# Helix Against Groove: A Case Study in Binder Recognition of a DUF2087 Protein

The target is a DUF2087 domain-containing protein from Ornithinimicrobium; the DUF label marks a domain of unknown function. The binder is a 94-residue minibinder. Structures and outcomes alike are computed, not measured: a model predicts each complex, and each verdict on binding reflects how favorable the predicted interface looks. Whether any of these designs binds in reality is unknown.

Target sequence: MSIDPTYPYAVPRTFQLAVPEPGCPRTATVLTEILLGDLRCRRRWLRHTQRLGGRQPNQAGVAWVLALTLWERGEIPESRRTLPRSLKDRVSRALNGRLVSASTLALFVDAFDMTEEQEQQLYAAWSADYADVPAGTEFSSLTWRSS

Starting binder sequence: SVKLSAEELFRAVEKHIDELPGARREQIERIKRKAREALERLVREGASLDEKGAAVARIIGEELPEMSRRAFAYASFKVFSIFYKLARRKARAQ

Folding the sequences together gives this model.
């Protein structure tokens, strides 16, 4: 992710300006509602964890659902014993309201076999978040970043 | 491992390209030509599905510079969604 060059990357906390971080909070809300509230989706990530979740679905369980989908497509190595750290990071960012790429969003929709209605809800939230991203953010970082 | 040909990928996304809002016929035909060429190259090179989706989304954005940010977000999301669903369908058929 590109850093706004206007501010130093390391500023002491007592002197830090309150600059809003760009993110996808609406996307996180809708995604959480789907993953906790839709029993089909909930069951899918519950298969991979002993933890039932709380205000969020279990992030490792969700990440396993994504990993199995990527493995099925041949997009990651065929190992079912280790969860890629980058995939855990993608899940954490999505559920915690950080920036989410179009490809990550599409992966959630596909991996959980979301309905057209759920896909439309998620897209609507994401496009609203995307419209709020400050001018000057590199366009490609929002469409295909896989981090 | 799922293998998708350039033709399969292009056919999957062709209707979406045809329906891009505000696009003129000339722009649509240029997007289709460039997308087909990019997909052929990327399949030959063994590029990832994400790289293929990003290339098509980039072509759409380049050819339709007047598209609103919201419309482009939708167009991009749909390219990835279409390709992912195609890959999953083909994987399940094997």
């Amino acid at each position: 992710m590109s850093i706004d060059p206007t501010y130093p990357y390391a500023v002491p906390r007592t002197f830090q300006l309150a600059v809003p971080e760009p993110g996808c909070p609406r996307t996180a809300t809708v995604l959480t509602e789907i993953l906790l509230g839709d029993l089909r989706c909930r069951r899918r990530w519950l298969r991979h964890t002993q933890r039932l979740g709380g205000r969020q679905p279990n992030q490792a369980g969700v990440a396993w659902v994504l990993a199995l989908t990527l493995w099925e497509r041949g997009e990651i190595p065929e190992s079912r014993r280790t969860l890629p750290r980058s995939l855990k990071d993608r899940v954490s960012r999505a559920l915690n309201g950080r920036l989410v790429s179009a490809s990550t969003l599409a992966l959630f929709v596909d991996a959980f076999d979301m309905t057209e209605e759920q896909e439309q809800q998620l897209y609507a939230a994401w496009s609203a978040d995307y419209a709020d991203v400050p001018a000057g953010t590199e366009f490609s970082s929002l469409t295909w970043r896989s981090s | 491992s799922v293998k998708l040909s350039a033709e399969e990928l292009f056919r999957a996304v062709e209707k979406h390209i045809d329906e891009l809002p505000g696009a003129r016929r000339e722009q649509i035909e240029r997007i289709k030509r460039k997308a087909r060429e990019a997909l052929e190259r990327l399949v030959r090179e063994g590029a990832s599905l994400d790289e293929k989706g990003a290339a098509v989304a980039r072509i759409i954005g380049e050819e339709l510079p007047e598209m609103s940010r919201r419309a482009f977000a939708y167009a991009s999301f749909k390219v990835f969604s279409i390709f992912y669903k195609l890959a999953r369908r083909k994987a399940r058929a094997q």

In the starting model, the binder lays its fourth helix along the target. At the center of that helix, binder F77 sits among target L105, A106, V109, E119, Y123 and W126. Nearby, binder F80 packs against A102, S103, T143 and W144 of the target, while binder Y84 reaches R73, A106, L107 and D110.

Charged groups frame this greasy strip. Binder K85 pairs with target E119, and binder R88 pairs with target D110. Binder A87 touches target R73. From the third helix, binder A54 rests on target W144. Each trial below modifies the baseline, meaning the best design so far, and a mutation is carried forward only when the prediction improves.

## Trial 1: A54W and R88F

Carrying A54W and R88F, the binder is predicted to attach to the target far less firmly, so the baseline stays as it is. In the baseline, the small A54 packs on target W144, and R88 forms a salt bridge with target D110 as well as a hydrogen bond to its backbone. With both mutations in place, the model no longer settles on a reliable arrangement, so no new contacts can be read. R88F removes a positive charge that faces an acid, which may contribute, but the pair cannot be separated.

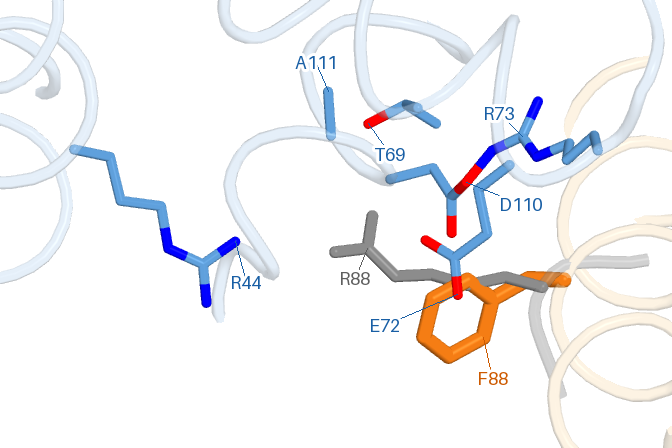
R88F on the binder, with target residues R44, T69, E72, R73, D110 and A111; the old side chain is gray, the new one orange and the target blue. The close-ups each come from a single predicted structure, whose polar contacts are dashed; only those that persist from model to model count as bonds in the text.

## Trial 2: A87F

Swapping in A87F is predicted to leave the binder a stronger binder of the target, and the mutation joins the baseline. Residue 87 lies near the end of the fourth helix, where alanine touches only target R73. Phenylalanine packs on both E72 and R73 of the target. The likely reason is size: the larger side chain covers more of the target surface. Small contacts made by binder Y84 and A91 disappear, evidently at an acceptable price.

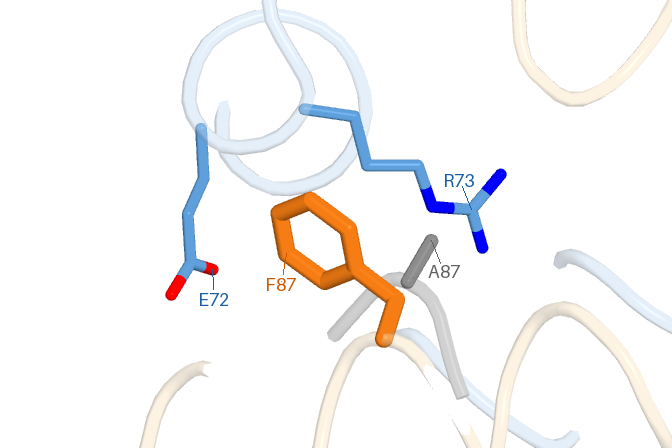
A87F on the binder, beside target residues E72 and R73.

## Trial 3: F80H

The F80H variant is a predicted drop: it is expected to bind the target worse, and F80 stays. In the baseline, F80 packs on A102, S103 and W144 of the target. Histidine keeps the first two contacts but loses W144, and binder A54 loses its contact with the same tryptophan. Binder Y84 gains a hydrogen bond to target R73, which does not make up the difference. Histidine is smaller and more polar than phenylalanine, and so probably suits this greasy patch less well.

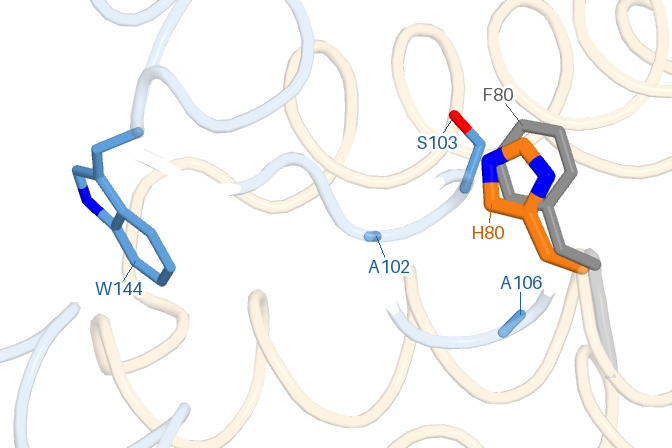
F80H on the binder, with target residues A102, S103, A106 and W144.

## Trial 4: L64K and K85V

It is through L64K and K85V that the binder is modified, and its predicted affinity for the target falls sharply. Neither mutation is kept. Residue 64 sits in a loop and has no steady contact with the target before or after. K85, on the fourth helix, forms a salt bridge with target E119; valine has no charge and makes no steady contact there. Losing that charge pairing is a plausible cause, although L64K may also contribute.

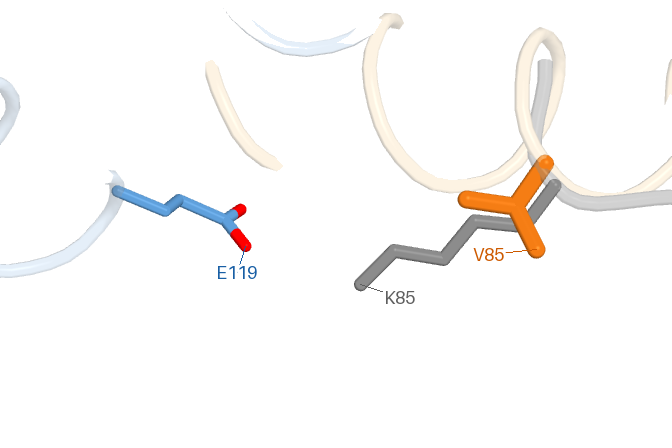
K85V on the binder, facing target residue E119.

## Trial 5: A54Q and K85L

If A54Q and K85L are introduced, the predicted verdict for binding is impairment, and the baseline is unchanged. Both positions lose their hold: Q54 no longer packs on target W144, and L85 cannot replace the salt bridge between K85 and target E119. As in the previous trial, an uncharged side chain at 85 leaves the target's acid without its partner, which probably hurts. How much of the loss belongs to A54Q remains open.

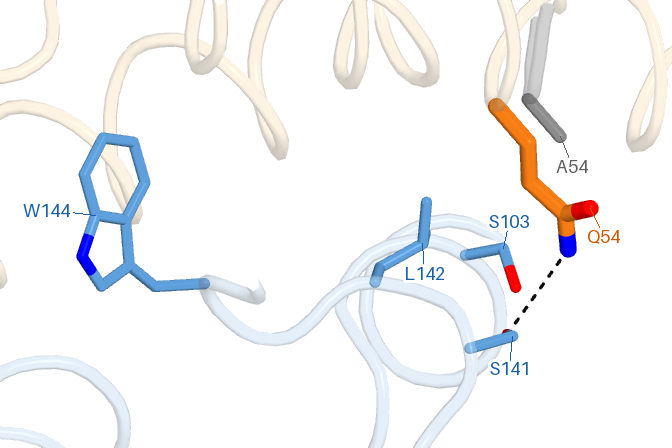
A54Q on the binder, with target residues S103, S141, L142 and W144.

## Trial 6: F80V, F87L and R88K

Carrying F80V, F87L and R88K, the binder is predicted to attach to the target far less firmly, and all three are set aside. V80 still packs on target A102 and S103 but loses W144. L87 keeps target R73 but loses E72. K88 stays paired with target D110 and adds D113, yet gives up the salt bridge with E72. The whole binder also shifts in the model. Two smaller side chains replacing phenylalanines may loosen the packing, but no single mutation can be blamed.

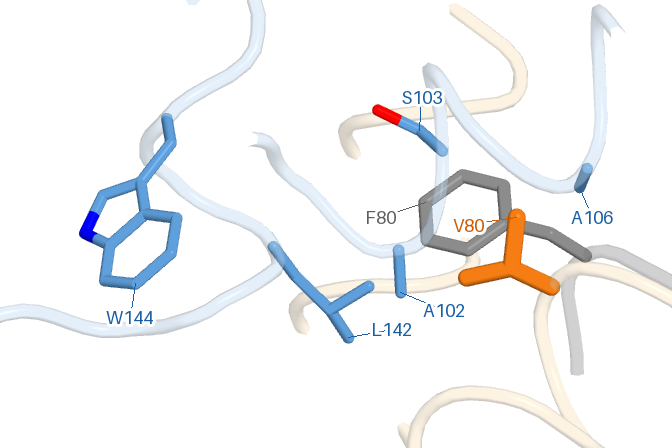
F80V on the binder, with target residues A102, S103, A106, L142 and W144.

## Trial 7: L49V

Swapping in L49V is predicted to leave the binder a much weaker binder of the target, so L49 is retained. This residue lies on the third helix, where its backbone forms a hydrogen bond to target E75. Valine preserves that bond and even packs on E75, while the neighboring binder residue D50 gains a contact with target W144. The visible contacts therefore do not explain the large loss.

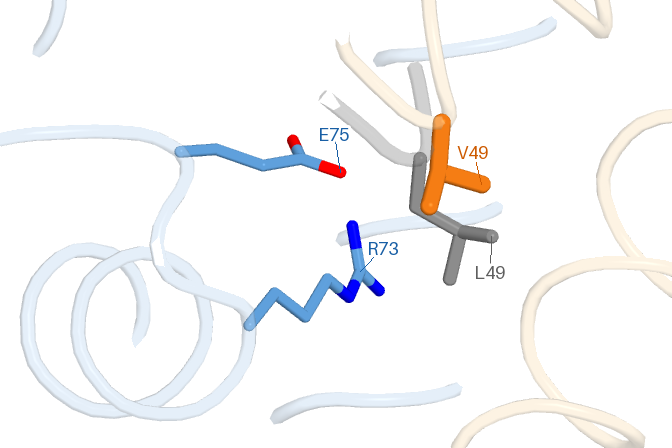
L49V on the binder, with target residues R73 and E75.

## Trial 8: R70D and K78R

The R70D and K78R variant is a predicted keeper: it is expected to bind the target better, and both mutations enter the baseline. R70 grazes target Y123, S127 and A131; D70, with the opposite charge, makes equally light contact with Y123, Y130 and A131. Residue 78 has no steady target contact as either lysine or arginine, and its positive charge is preserved. The contacts do not account for the gain, nor do they show which mutation matters.

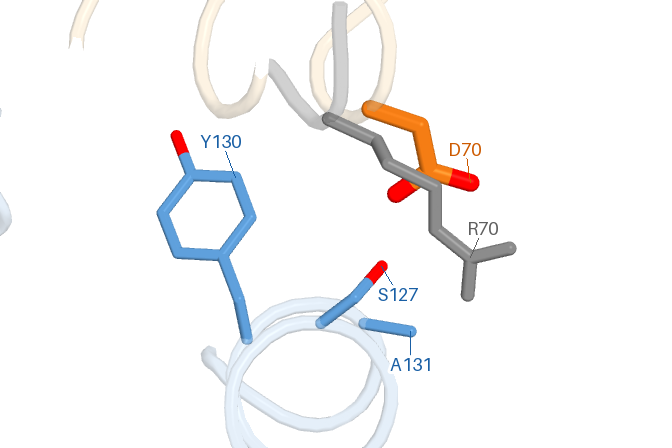
R70D on the binder, with target residues S127, Y130 and A131.

## Trial 9: D70R and F77L

It is through D70R and F77L that the binder is modified, and its predicted affinity for the target falls sharply. The baseline keeps D70 and F77. R70 now packs on target S127 and A128. L77 still reaches L105, Y123 and W126 and gains A102, but loses A106 and E119. Leucine is greasy but lacks an aromatic ring, a possible weakness beside target Y123 and W126. With two mutations made together, that remains a suspicion.

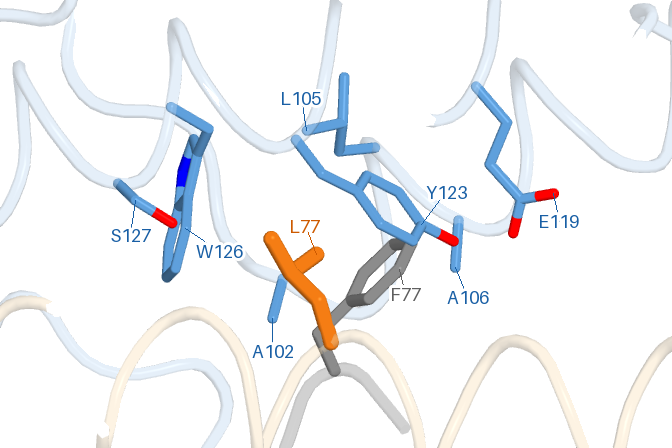
F77L on the binder, with target residues A102, L105, A106, E119, Y123, W126 and S127.

## Trial 10: R58E, D70R and Y74E

If R58E, D70R and Y74E are introduced, the predicted verdict for binding is improvement, and all three are carried forward. On the third helix, R58 has no steady target contact, whereas E58 packs on target W144. On the fourth, R70 hydrogen-bonds to target S127 and packs on Y130 and A131. E74 keeps the contact Y74 had with target Y123 and adds packing and a hydrogen bond to S127. The new polar contacts around S127 may help, though the gain belongs to the set. D70R returns position 70 to its starting residue, now in a different setting.

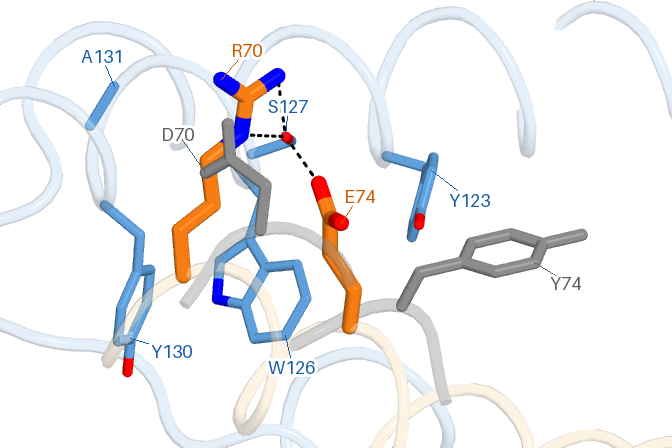
D70R and Y74E on the binder, with target residues Y123, W126, S127, Y130 and A131.

## Trial 11: R92K

Carrying R92K, the binder is predicted to attach to the target with about equal firmness, and the baseline keeps R92. Near the end of the fourth helix, R92 only brushes target D113, and K92 makes no steady contact at all. Both side chains are positively charged, and so little contact is at stake that a near-neutral result is unsurprising.

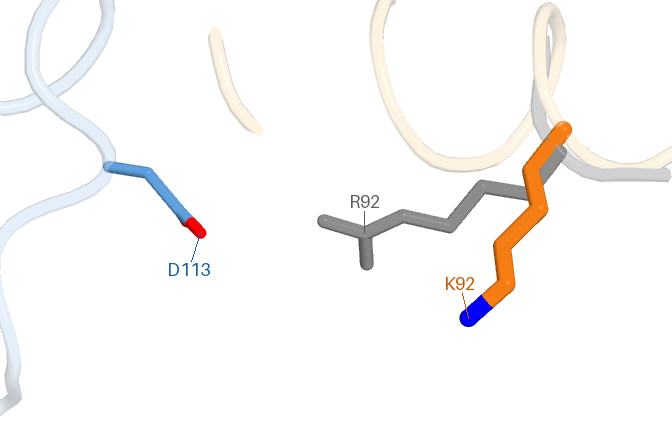
R92K on the binder, beside target residue D113.

## Trial 12: F77Y

Swapping in F77Y is predicted to leave the binder an about equally good binder of the target, and F77 remains in the baseline. Y77 still packs on L105, A106, Y123 and W126 of the target, and its hydroxyl group brings a hydrogen bond to E119. Tyrosine keeps the aromatic ring, which probably explains why it is tolerated. The added hydrogen bond brings no clear predicted benefit.

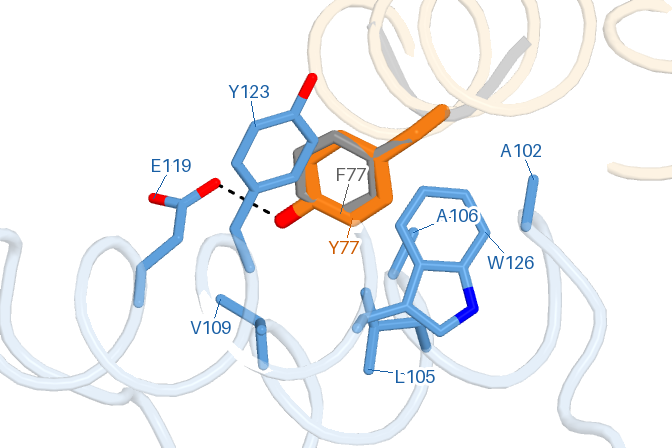
F77Y on the binder, with target residues A102, L105, A106, V109, E119, Y123 and W126.

## Trial 13: R88L

The R88L variant is a predicted drop: it is expected to bind the target far worse, and R88 stays. R88 forms salt bridges with E72 and D110 of the target; L88 merely grazes D110 and D113. Elsewhere, binder D50 loses its salt bridge with target R73, and A54 loses its packing on target W144. Here the mutation stands alone, and the likeliest reason is the loss of a positive charge among target acids.

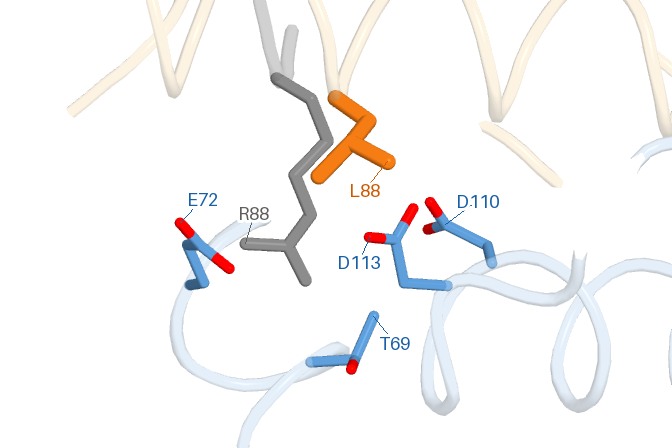
R88L on the binder, with target residues T69, E72, D110 and D113.

## Trial 14: R70Y and A73Y

It is through R70Y and A73Y that the binder is modified, and its predicted affinity for the target falls sharply. Both are rejected. Y70 keeps only target A131, losing Y130 and the hydrogen bond to S127. Y73 still packs on W126 and Y130 of the target and adds a hydrogen bond to E138. Yet binder E74 loses its bond to S127, and F77 loses W126. Two bulky rings may crowd this face, but their effects are not separated.

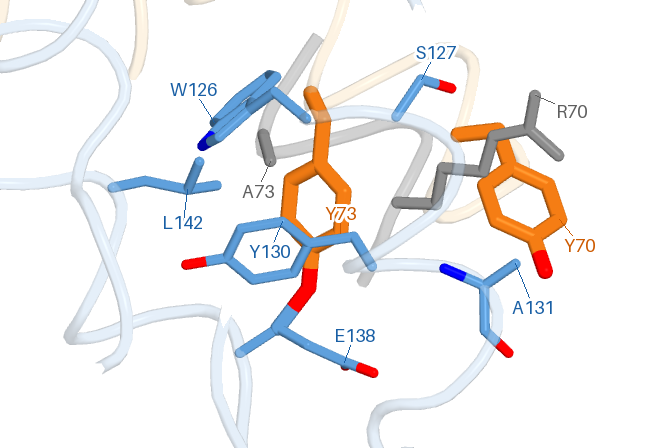
R70Y and A73Y on the binder, with target residues W126, S127, Y130, A131, E138 and L142.

## Trial 15: F77M

If F77M is introduced, the predicted verdict for binding is severe impairment, and F77 is retained. M77 still packs on L105, A106, Y123 and W126 of the target and gains A102, but it loses E119; binder E74 also loses its hydrogen bond to S127. Since most of the packing survives, contact alone is a poor guide. The missing aromatic ring is the likelier reason, consistent with the tolerance of tyrosine here.

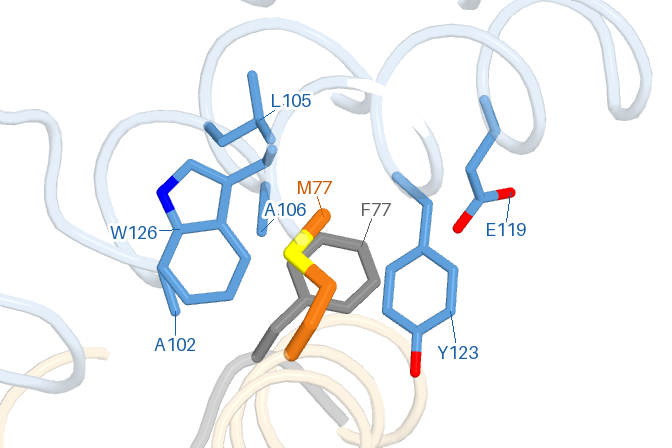
F77M on the binder, with target residues A102, L105, A106, E119, Y123 and W126.

## The final design

The overall best is the baseline from the R58E, D70R and Y74E trial. Relative to the start it carries R58E, Y74E, K78R and A87F, with R70 restored, and it is predicted to bind far better than the starting design.

Final binder sequence: SVKLSAEELFRAVEKHIDELPGARREQIERIKRKAREALERLVREGASLDEKGAAVAEIIGEELPEMSRRAFAEASFRVFSIFYKLFRRKARAQ

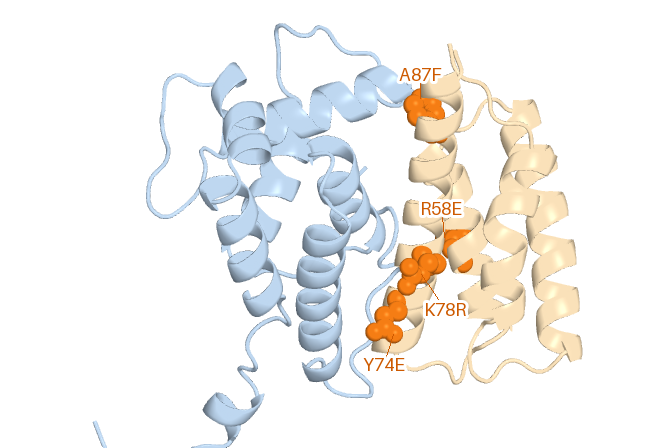
The whole final complex, with the target in pale blue, the binder in pale orange, and the side chains that differ from the start as orange spheres.

## What this target wants from a binder

The predictions favor an aromatic side chain at binder position 77, set among target L105, A106, Y123 and W126. Phenylalanine and tyrosine fare about equally; methionine is much worse, and leucine also fails, though alongside another mutation. At 80, phenylalanine is preferred to histidine, and valine appears only in a losing combination. At 87, phenylalanine improves on alanine by covering target E72 and R73.

Around this strip, charge should match. Arginine at 88 suits target E72 and D110, and leucine there is costly. Lysine at 85 appears to suit target E119: both uncharged replacements accompany losses, but never alone. Near target S127, the combination of R70 and E74 looks favorable, though aspartate at 70 also appears in an improved design.

The predictions advise against trading the ring at 77 for a flexible chain, removing the positive charge at 88, or changing L49 to valine, even though the contacts leave that last loss unexplained. Small alanines at 54 and 73 seem worth keeping, with the caution that neither was tested by itself.